The target is an N-acetyltransferase from Bowmanella, possibly just one domain of it.

Target sequence, whose residues appear without a prefix: MDIRIRPYRADDVEPLYEAVRSSVVHLSTWLPWCSEAYACEDAKAWVQGAANAWQEGSDYRFVIVDRQSGRLLGGVGLNQITEQHKVGCLGYWVRSDAVGQGIAKRAAQLALNYGFTQLGLMRIEILVLVNNLASNKVAVSLGGRLEALQRNKLYHQGQLCDANCYAVIPQDLSL

Starting antibody Fv, numbered sequentially along its heavy (H:) and light (L:) chains: VH: EVQLQQSGPVLVKPGASVKISCKASGYTFTDHRMHWVRQSNGKSLEWIGRINPKTGLASYKHNFKDKASLTVDKSSSTAYMELHSLTSEDSAVYYCARAPLSYWGQGTTLTVSS VL: QAVVTQESALTTSPGETVTLTCRSSTGAVTEISNANWVQEKPDHLFTGLIAGASTRLPGVPARFSGSLIGDKAALTITGAQTEDEAIYFCALLWKLQKVFGGGTKLTVL

The predicted pose of the binder on its target:
Amino acid sequence: MDIRIRPYRADDVEPLYEAVRSSVVHLSTWLPWCSEAYACEDAKAWVQGAANAWQEGSDYRFVIVDRQSGRLLGGVGLNQITEQHKVGCLGYWVRSDAVGQGIAKRAAQLALNYGFTQLGLMRIEILVLVNNLASNKVAVSLGGRLEALQRNKLYHQGQLCDANCYAVIPQDLSL
Amino acid sequence: EVQLQQSGPVLVKPGASVKISCKASGYTFTDHRMHWVRQSNGKSLEWIGRINPKTGLASYKHNFKDKASLTVDKSSSTAYMELHSLTSEDSAVYYCARAPLSYWGQGTTLTVSS
Amino acid sequence: QAVVTQESALTTSPGETVTLTCRSSTGAVTEISNANWVQEKPDHLFTGLIAGASTRLPGVPARFSGSLIGDKAALTITGAQTEDEAIYFCALLWKLQKVFGGGTKLTVL
Repeated sequence: MDIRIRPYRADDVEPLYEAVRSSVVHLSTWLPWCSEAYACEDAKAWVQGAANAWQEGSDYRFVIVDRQSGRLLGGVGLNQITEQHKVGCLGYWVRSDAVGQGIAKRAAQLALNYGFTQLGLMRIEILVLVNNLASNKVAVSLGGRLEALQRNKLYHQGQLCDANCYAVIPQDLSL
Repeated sequence: EVQLQQSGPVLVKPGASVKISCKASGYTFTDHRMHWVRQSNGKSLEWIGRINPKTGLASYKHNFKDKASLTVDKSSSTAYMELHSLTSEDSAVYYCARAPLSYWGQGTTLTVSS
Repeated sequence: QAVVTQESALTTSPGETVTLTCRSSTGAVTEISNANWVQEKPDHLFTGLIAGASTRLPGVPARFSGSLIGDKAALTITGAQTEDEAIYFCALLWKLQKVFGGGTKLTVL
């Protein structure tokens, strides 16, 4: 499947809601922002906030789309930007009916390239719940170096959870 | 209505420092970054830097890193730019502009005269 | 370093459609270049028109639109008016900075 990433548009609200809603069982297992309570208002707020965040330089949020059909497949983004240190954090998710096709890795590669070449970041971190074996494998496949186990790092399903911190720098990608 | 009111024109001698203010009103000051831009002799605009008023942290174009210092005062909703070691080449009109370059101050004319 | 290039001057007439362009020395201007358009009217009056290449900012007349055409950002004025005579600056995101073009002087005769 040939994919691309692009900034959110106003008409992405409904496709985003549908993608997340149809994927709640899978996404809520690992992603703190997703639960059975996910509503259309959450998708609207995310899409509206994406344009503002992009303009403010606080977050760079992309949709993942099928290049041929334009179907929304997931999200990828760079957040927690520390401009003076040139550091950011990578997040991604793929809709349940599109998993297992290397989409997360390919979208994350595109976002890393944007962060290093277009934004001039010098380090991008990937935080993954310790028990999320699939996401840990993706982080390694992106060239991420495991640098720390961070205790009580993420609040998820009513509990503080440990996370693995992977980091990628431009040398890891021959940039 | 969003307004950015800048301090008045300044005439100084070479080597001086000056502090330009930009008082914001009509919105929540900490919700938007503030850009600083200059225009020399009616020529193209030059981006100096921006500050996140929520954190007080700023970033600068490389050639302004030692020339400019950006700060904020949250209690007065005011952004400041201090310019150091002024030369005649720093004579310009200086603007604050709220992200995403939507609302601009009226400009502060700086003249550095020997 | 990125250099942003705009037409130095353009002339149009009331009621006509005119398009200003903005190109980058670093490659094609795309959605991720996050183009801004800003209007300067006489006496240093600056107003933001477009952000994110195509998003019209609050209070901006509907005749102003932003787009991407080929490898460039574009500002189109559909049905130009005499009060649209101004200098128009493009700014692009590069290395977490805003890089301004030289500005386009639009004359409406």

All structures and binding effects described here are computed predictions, and none has been measured in a lab.

## Round 1: H:Thr55

What does H:Thr55→Asp do in CDR-H2? It is expected to enhance affinity greatly, and the variant becomes the parent, the design that later changes build on.

Neither side chain makes steady contact with the target. The gains appear elsewhere: H:Arg50 adds hydrogen bonds to the backbone of Glu56 and Gly57, and L:Glu31 adds a salt bridge to Arg4. The benefit seems indirect, perhaps a shift in how the loop sits.

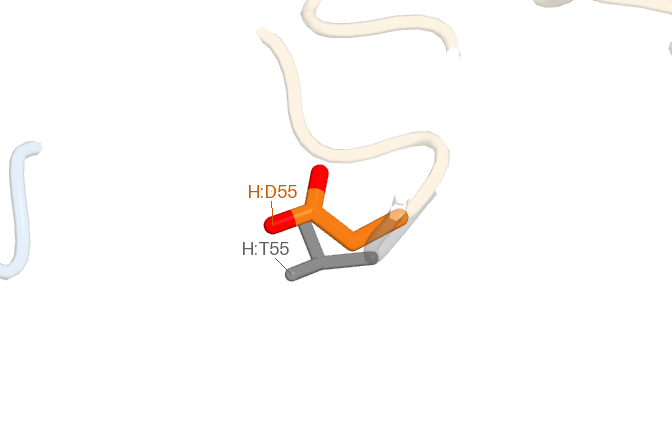
H:Thr55→Asp, with the old side chain gray and the new one orange; target residues, blue in these close-ups, are too distant to appear here. These views use one predicted model apiece and draw its polar contacts as dashes; the discussion ignores those that don't recur across predictions.

## Round 2: H:His32

How does H:His32→Arg fare in CDR-H1? The variant is far inferior by the score, so the parent stays.

The histidine lies against the target's Glu56 and hydrogen bonds to it. Arginine might seem a natural partner for a glutamate, but it leaves the complex without a reliable predicted arrangement. The site probably suits a compact ring better than a long, charged side chain.

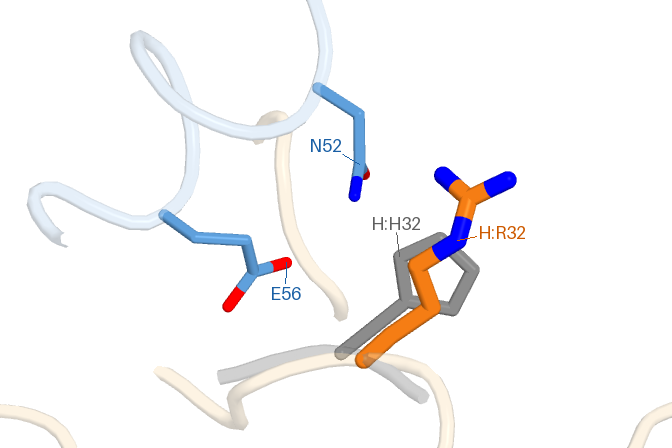
H:His32→Arg beside the target's Asn52 and Glu56.

## Round 3: L:Ile32

What happens with L:Ile32→Val in CDR-L1? Predicted affinity increases, and this becomes the new parent.

Both residues nestle against Pro7, Trp54, Phe62 and Tyr114, with a backbone hydrogen bond to Tyr114. This largely aromatic patch is a natural home for a hydrophobic side chain. Valine keeps every partner with one carbon fewer, though the contacts don't reveal why it comes out ahead.

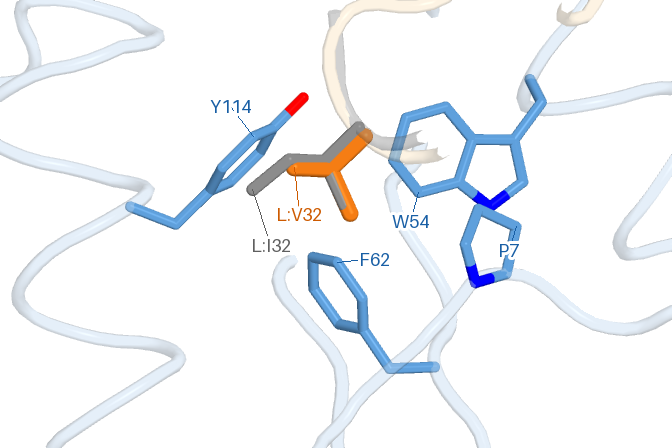
L:Ile32→Val among the target's Pro7, Trp54, Phe62 and Tyr114.

## Round 4: L:Lys98

Does L:Lys98→Arg matter in CDR-L3? It is predicted to be tolerated, with no clear gain, and is not kept.

The lysine has no lasting contact with the target, and arginine only grazes Trp54. Nearby, L:Asn34 loses its hydrogen bond to the Trp54 backbone. The swap preserves the positive charge, and these small adjustments apparently add up to little.

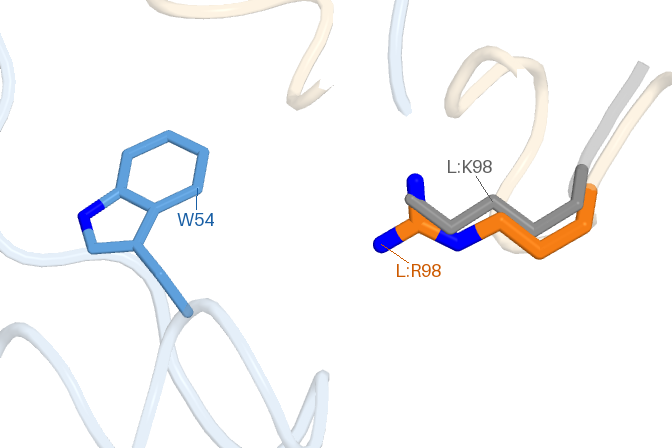
L:Lys98→Arg near the target's Trp54.

## Round 5: L:Asn34

What comes of L:Asn34→Tyr in CDR-L1? Predicted affinity decreases sharply, and the parent is unchanged.

Asparagine rests against Trp54 and hydrogen bonds to its backbone. With tyrosine, no convincing complex emerges. Although the neighborhood is aromatic, the large ring probably cannot fit where the small amide does, or reproduce its close hydrogen bond.

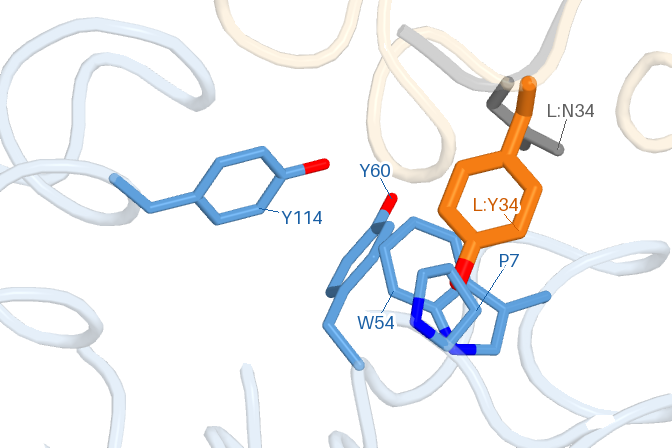
L:Asn34→Tyr laid onto the parent's pose, with the target's Pro7, Trp54, Tyr60 and Tyr114.

## Round 6: H:Arg50

What is the effect of H:Arg50→Lys in CDR-H2? The two designs are about level by the score, so arginine stays.

Arginine forms a salt bridge with Glu83, touches Gly57 and hydrogen bonds to the backbone of Glu56 and Gly57. Lysine keeps only the salt bridge, while H:Arg33 picks up another with Glu56. A positive charge facing Glu83 may be the main requirement, with the other contacts replaceable.

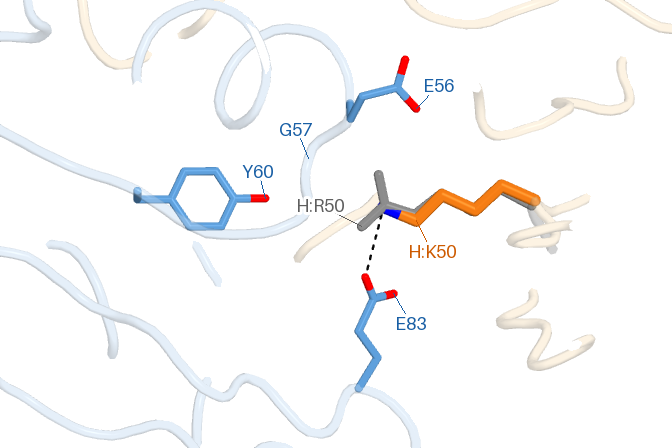
H:Arg50→Lys with the target's Glu56, Gly57, Tyr60 and Glu83.

## Round 7: L:Thr55

How about L:Thr55→Val in CDR-L2? Predicted affinity is essentially unchanged, and the parent keeps its threonine.

Valine has much the same shape, with a methyl in place of the hydroxyl. Either residue just brushes the target's Gln55, so polarity at this edge of the interface seems to matter little.

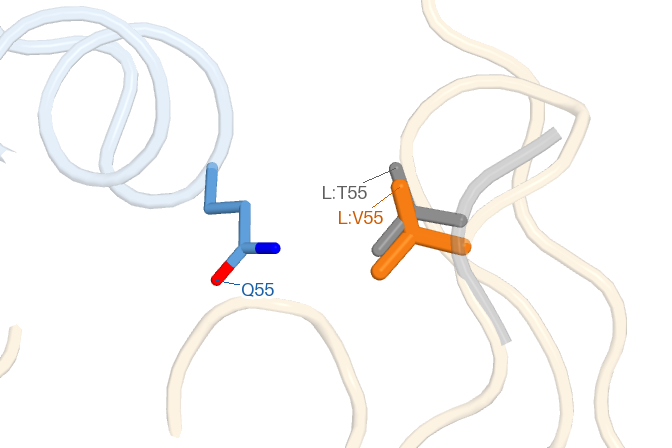
L:Thr55→Val near the target's Gln55.

## Round 8: L:Glu31

What follows from reversing a CDR-L1 charge with L:Glu31→Lys? The change is predicted to be severely damaging and is discarded.

The glutamate lies against Pro7 and forms salt bridges with Arg4 and Arg9. The lysine variant cannot be placed on the target with confidence. Losing those bridges is a likely cause, and a positive charge beside the arginines could add repulsion.

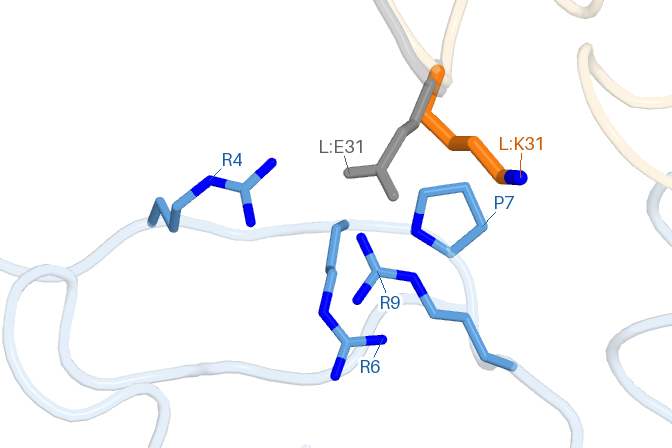
L:Glu31→Lys laid onto the parent's pose, with the target's Arg4, Arg6, Pro7 and Arg9.

## Round 9: L:Glu31

And what of a neutral residue there, L:Glu31→Ser? This is expected to reduce affinity greatly, so glutamate remains.

Again the predicted binding mode is uncertain. Serine would not repel Arg4 or Arg9, but it cannot form salt bridges with them either. Together, the two variants suggest that repulsion is not the whole story and that the glutamate's attraction helps anchor the complex.

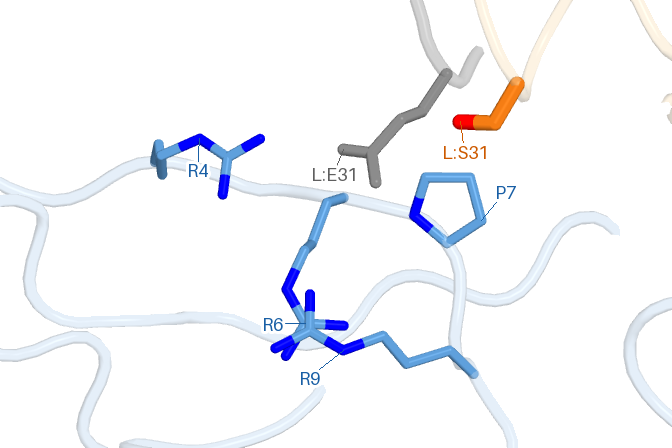
L:Glu31→Ser beside the target's Arg4, Arg6, Pro7 and Arg9.

## Round 10: H:Ala99

Where does H:Ala99→His in CDR-H3 lead? Predicted affinity decreases steeply, and the change is dropped.

Alanine's methyl group sits against the target's Glu56. Histidine could in principle hydrogen bond to that glutamate, yet the variant has no dependable placement. There may simply be too little room for a ring.

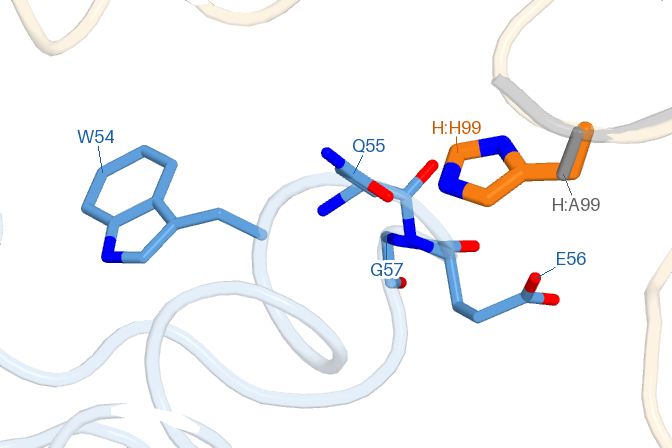
H:Ala99→His laid onto the parent's pose, with the target's Trp54, Gln55, Glu56 and Gly57.

## Round 11: H:Asp31

What does H:Asp31→Thr bring to CDR-H1? The result is far inferior by the score, and the parent stands.

The aspartate makes only glancing contact with Glu56, yet replacing it leaves the whole modelled complex in doubt. So slight a contact doesn't explain the loss. An effect on loop shape or overall charge is possible, but unproven.

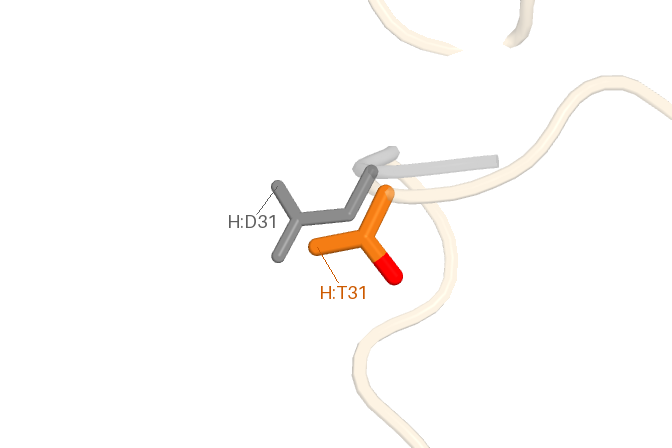
H:Asp31→Thr, with no target residue close enough to be drawn.

## Round 12: H:Ala99

How does H:Ala99→Ser compare with the parent? It is expected to reduce affinity, though less drastically than histidine, and alanine is retained.

Serine trades alanine's packing for hydrogen bonds to Glu56 and the Gln55 backbone. H:Arg33 gains contacts with Glu56, and L:Asn34 a bond to Gln55. However, H:Arg33 leaves Ser58, and H:Arg50 loses its bonds to the Glu56 and Gly57 backbone. Both substitutions fit a tight site that prefers a small nonpolar group, even when new hydrogen bonds are available.

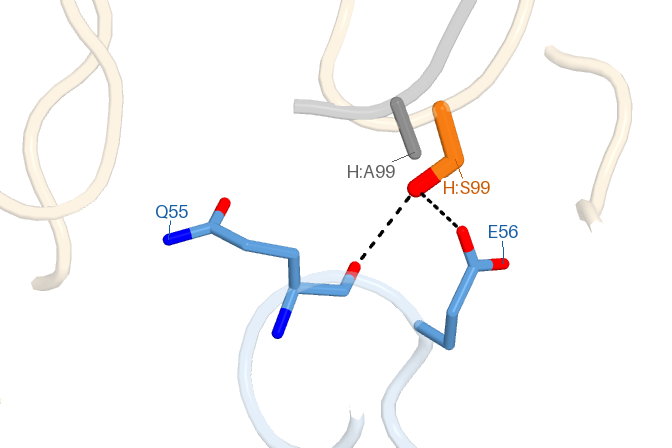
H:Ala99→Ser with the target's Gln55 and Glu56.

## Round 13: L:Leu96

What happens when L:Leu96→Ile swaps isomers in CDR-L3? The change is predicted to be highly damaging, so leucine stays.

Leucine touches Tyr60, Glu83 and Leu119, whereas isoleucine reaches only Leu119. H:Arg33 gains bonds to Glu56 and Glu83, but H:Arg50 and H:Ser59 lose contacts with the same parts of the target. Isoleucine is equally large and similarly hydrophobic but branches closer to the backbone, so shape is the likely issue.

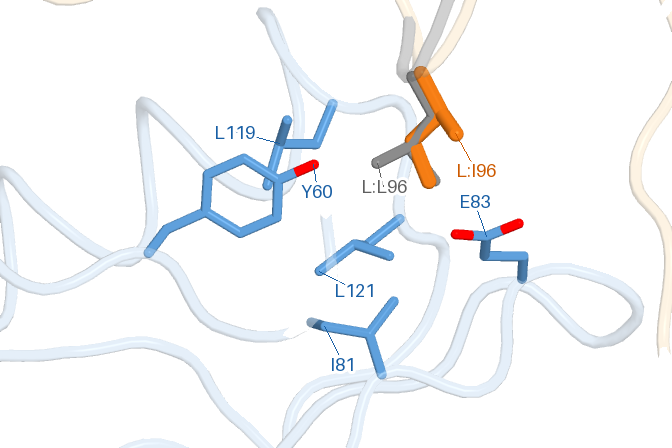
L:Leu96→Ile among the target's Tyr60, Ile81, Glu83, Leu119 and Leu121.

## Round 14: L:Val32, L:Ser33 and L:Lys98

What do L:Val32→Met + L:Ser33→Thr + L:Lys98→Arg do together? The combination is predicted to be advantageous, and all three pass into the new parent.

Methionine keeps valine's packing with Pro7, Trp54, Phe62 and Tyr114, along with the backbone hydrogen bond. L:Thr33, like the serine before it, has no steady target contact. L:Arg98 now hydrogen bonds to Gln55. In the heavy chain, H:Arg33 shifts from Ser58 to engage Glu56 more fully, while H:His32 and H:Arg50 each give up a contact with Glu56.

No single change can take the credit. The arginine was neutral alone in round 4, so any benefit it brings may depend on its companions.

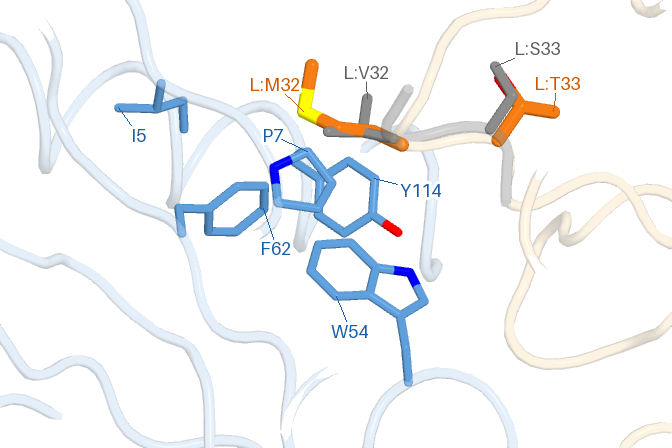
L:Val32→Met + L:Ser33→Thr with the target's Ile5, Pro7, Trp54, Phe62 and Tyr114.

## Round 15: L:Leu96

What does the smaller side chain of L:Leu96→Ala do? Predicted affinity decreases by a wide margin, and the parent holds.

Leucine now spans Tyr60, Ile81, Glu83 and Leu119. Alanine keeps only Leu119 and adds a backbone hydrogen bond with Gln118. Some heavy-chain packing returns, but polar links to Gln55, Glu56 and Glu83 disappear. As with isoleucine, the probable fault is a failure to fill the space that leucine reaches.

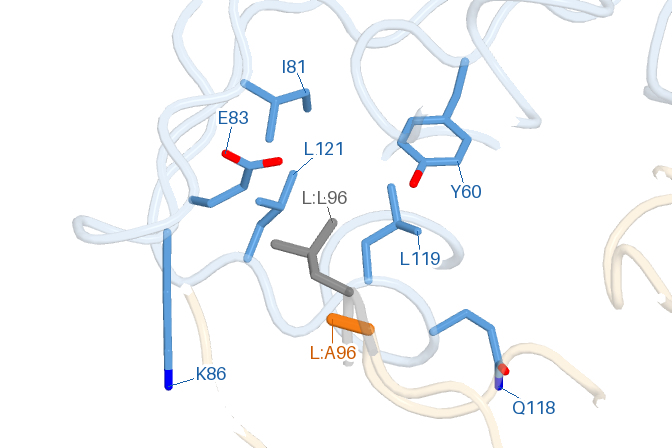
L:Leu96→Ala with the target's Tyr60, Ile81, Glu83, Gln118 and Leu119.

## Round 16: L:Lys95

How does L:Lys95→Phe play out in CDR-L3? It is predicted to be tolerated, with no real advantage, and is not carried forward.

Both residues bond to Gln118 backbone to backbone. Phenylalanine also lies against Gln118, Leu119 and Gly120, and L:Trp94 gains contact with Gln118. The extra packing doesn't improve the prediction, which suggests that this position contributes mainly through its backbone.

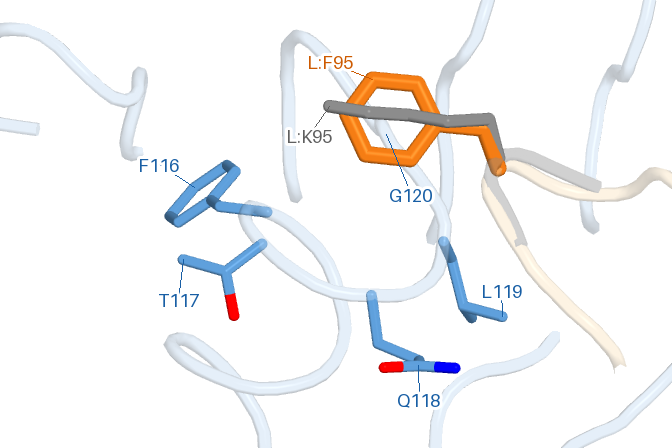
L:Lys95→Phe beside the target's Phe116, Thr117, Gln118, Leu119 and Gly120.

## Round 17: H:Leu57, L:Met32 and L:Thr33

What is the joint effect of H:Leu57→Ile + L:Met32→Ala + L:Thr33→Asn? The set is expected to reduce affinity greatly, and none of it is kept.

In CDR-H2, isoleucine loses leucine's contact with Gln84. L:Ala32 still touches Trp54 and Tyr114 and adds a backbone hydrogen bond to Trp54, but no longer reaches Pro7 or Phe62. L:Asn33 only skims Gln118, and L:Leu93 gains contact with Tyr60. Lost packing is a plausible cause, though the three effects cannot be separated.

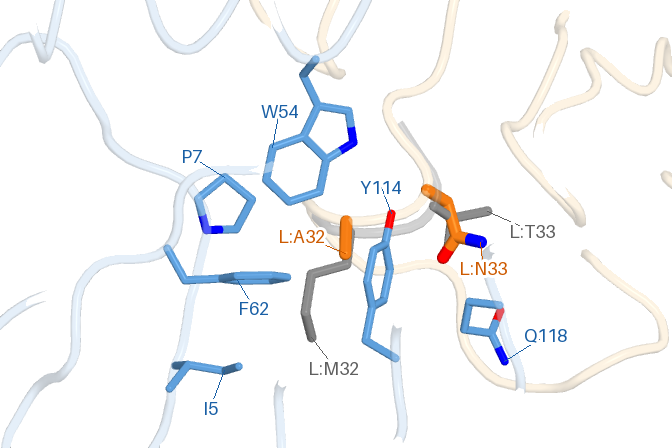
L:Met32→Ala + L:Thr33→Asn with the target's Pro7, Trp54, Phe62, Tyr114 and Gln118.

## What the predictions favor

The best design comes from round 14 and carries H:Thr55→Asp + L:Ile32→Met + L:Ser33→Thr + L:Lys98→Arg. It is far superior to the start by the score, and its interface is modelled with confidence.

Final sequence: VH: EVQLQQSGPVLVKPGASVKISCKASGYTFTDHRMHWVRQSNGKSLEWIGRINPKDGLASYKHNFKDKASLTVDKSSSTAYMELHSLTSEDSAVYYCARAPLSYWGQGTTLTVSS VL: QAVVTQESALTTSPGETVTLTCRSSTGAVTEMTNANWVQEKPDHLFTGLIAGASTRLPGVPARFSGSLIGDKAALTITGAQTEDEAIYFCALLWKLQRVFGGGTKLTVL

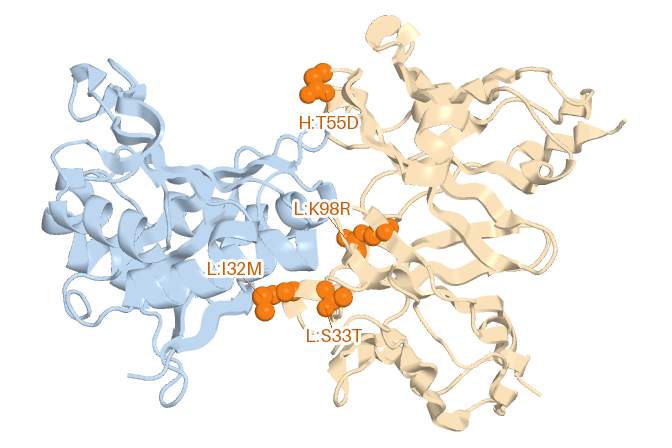
The final complex, with the target pale blue, the binder pale orange and side chains that differ from the start as orange spheres.

On the light chain, the predictions favor glutamate at L:31, facing the target's Arg9, and a hydrophobic valine or methionine at L:32 to cover Pro7, Trp54, Phe62 and Tyr114. They also favor compact asparagine at L:34, beside Trp54 and Gln55, and leucine at L:96, spanning Tyr60, Ile81, Glu83 and Leu119.

On the heavy chain, they favor H:His32 and H:Arg33 around Glu56, a small alanine at H:99, and arginine or lysine at H:50 opposite Glu83. Aspartate is preferred at H:31 and H:55, although direct contacts explain neither preference.

L:55 and L:95 appear more forgiving. The things to avoid are removing the negative charge at L:31, adding bulk at L:34, H:32 or H:99, and shortening or reshaping L:Leu96. Against this target, good fit and well-placed charges seem to matter more than extra contacts.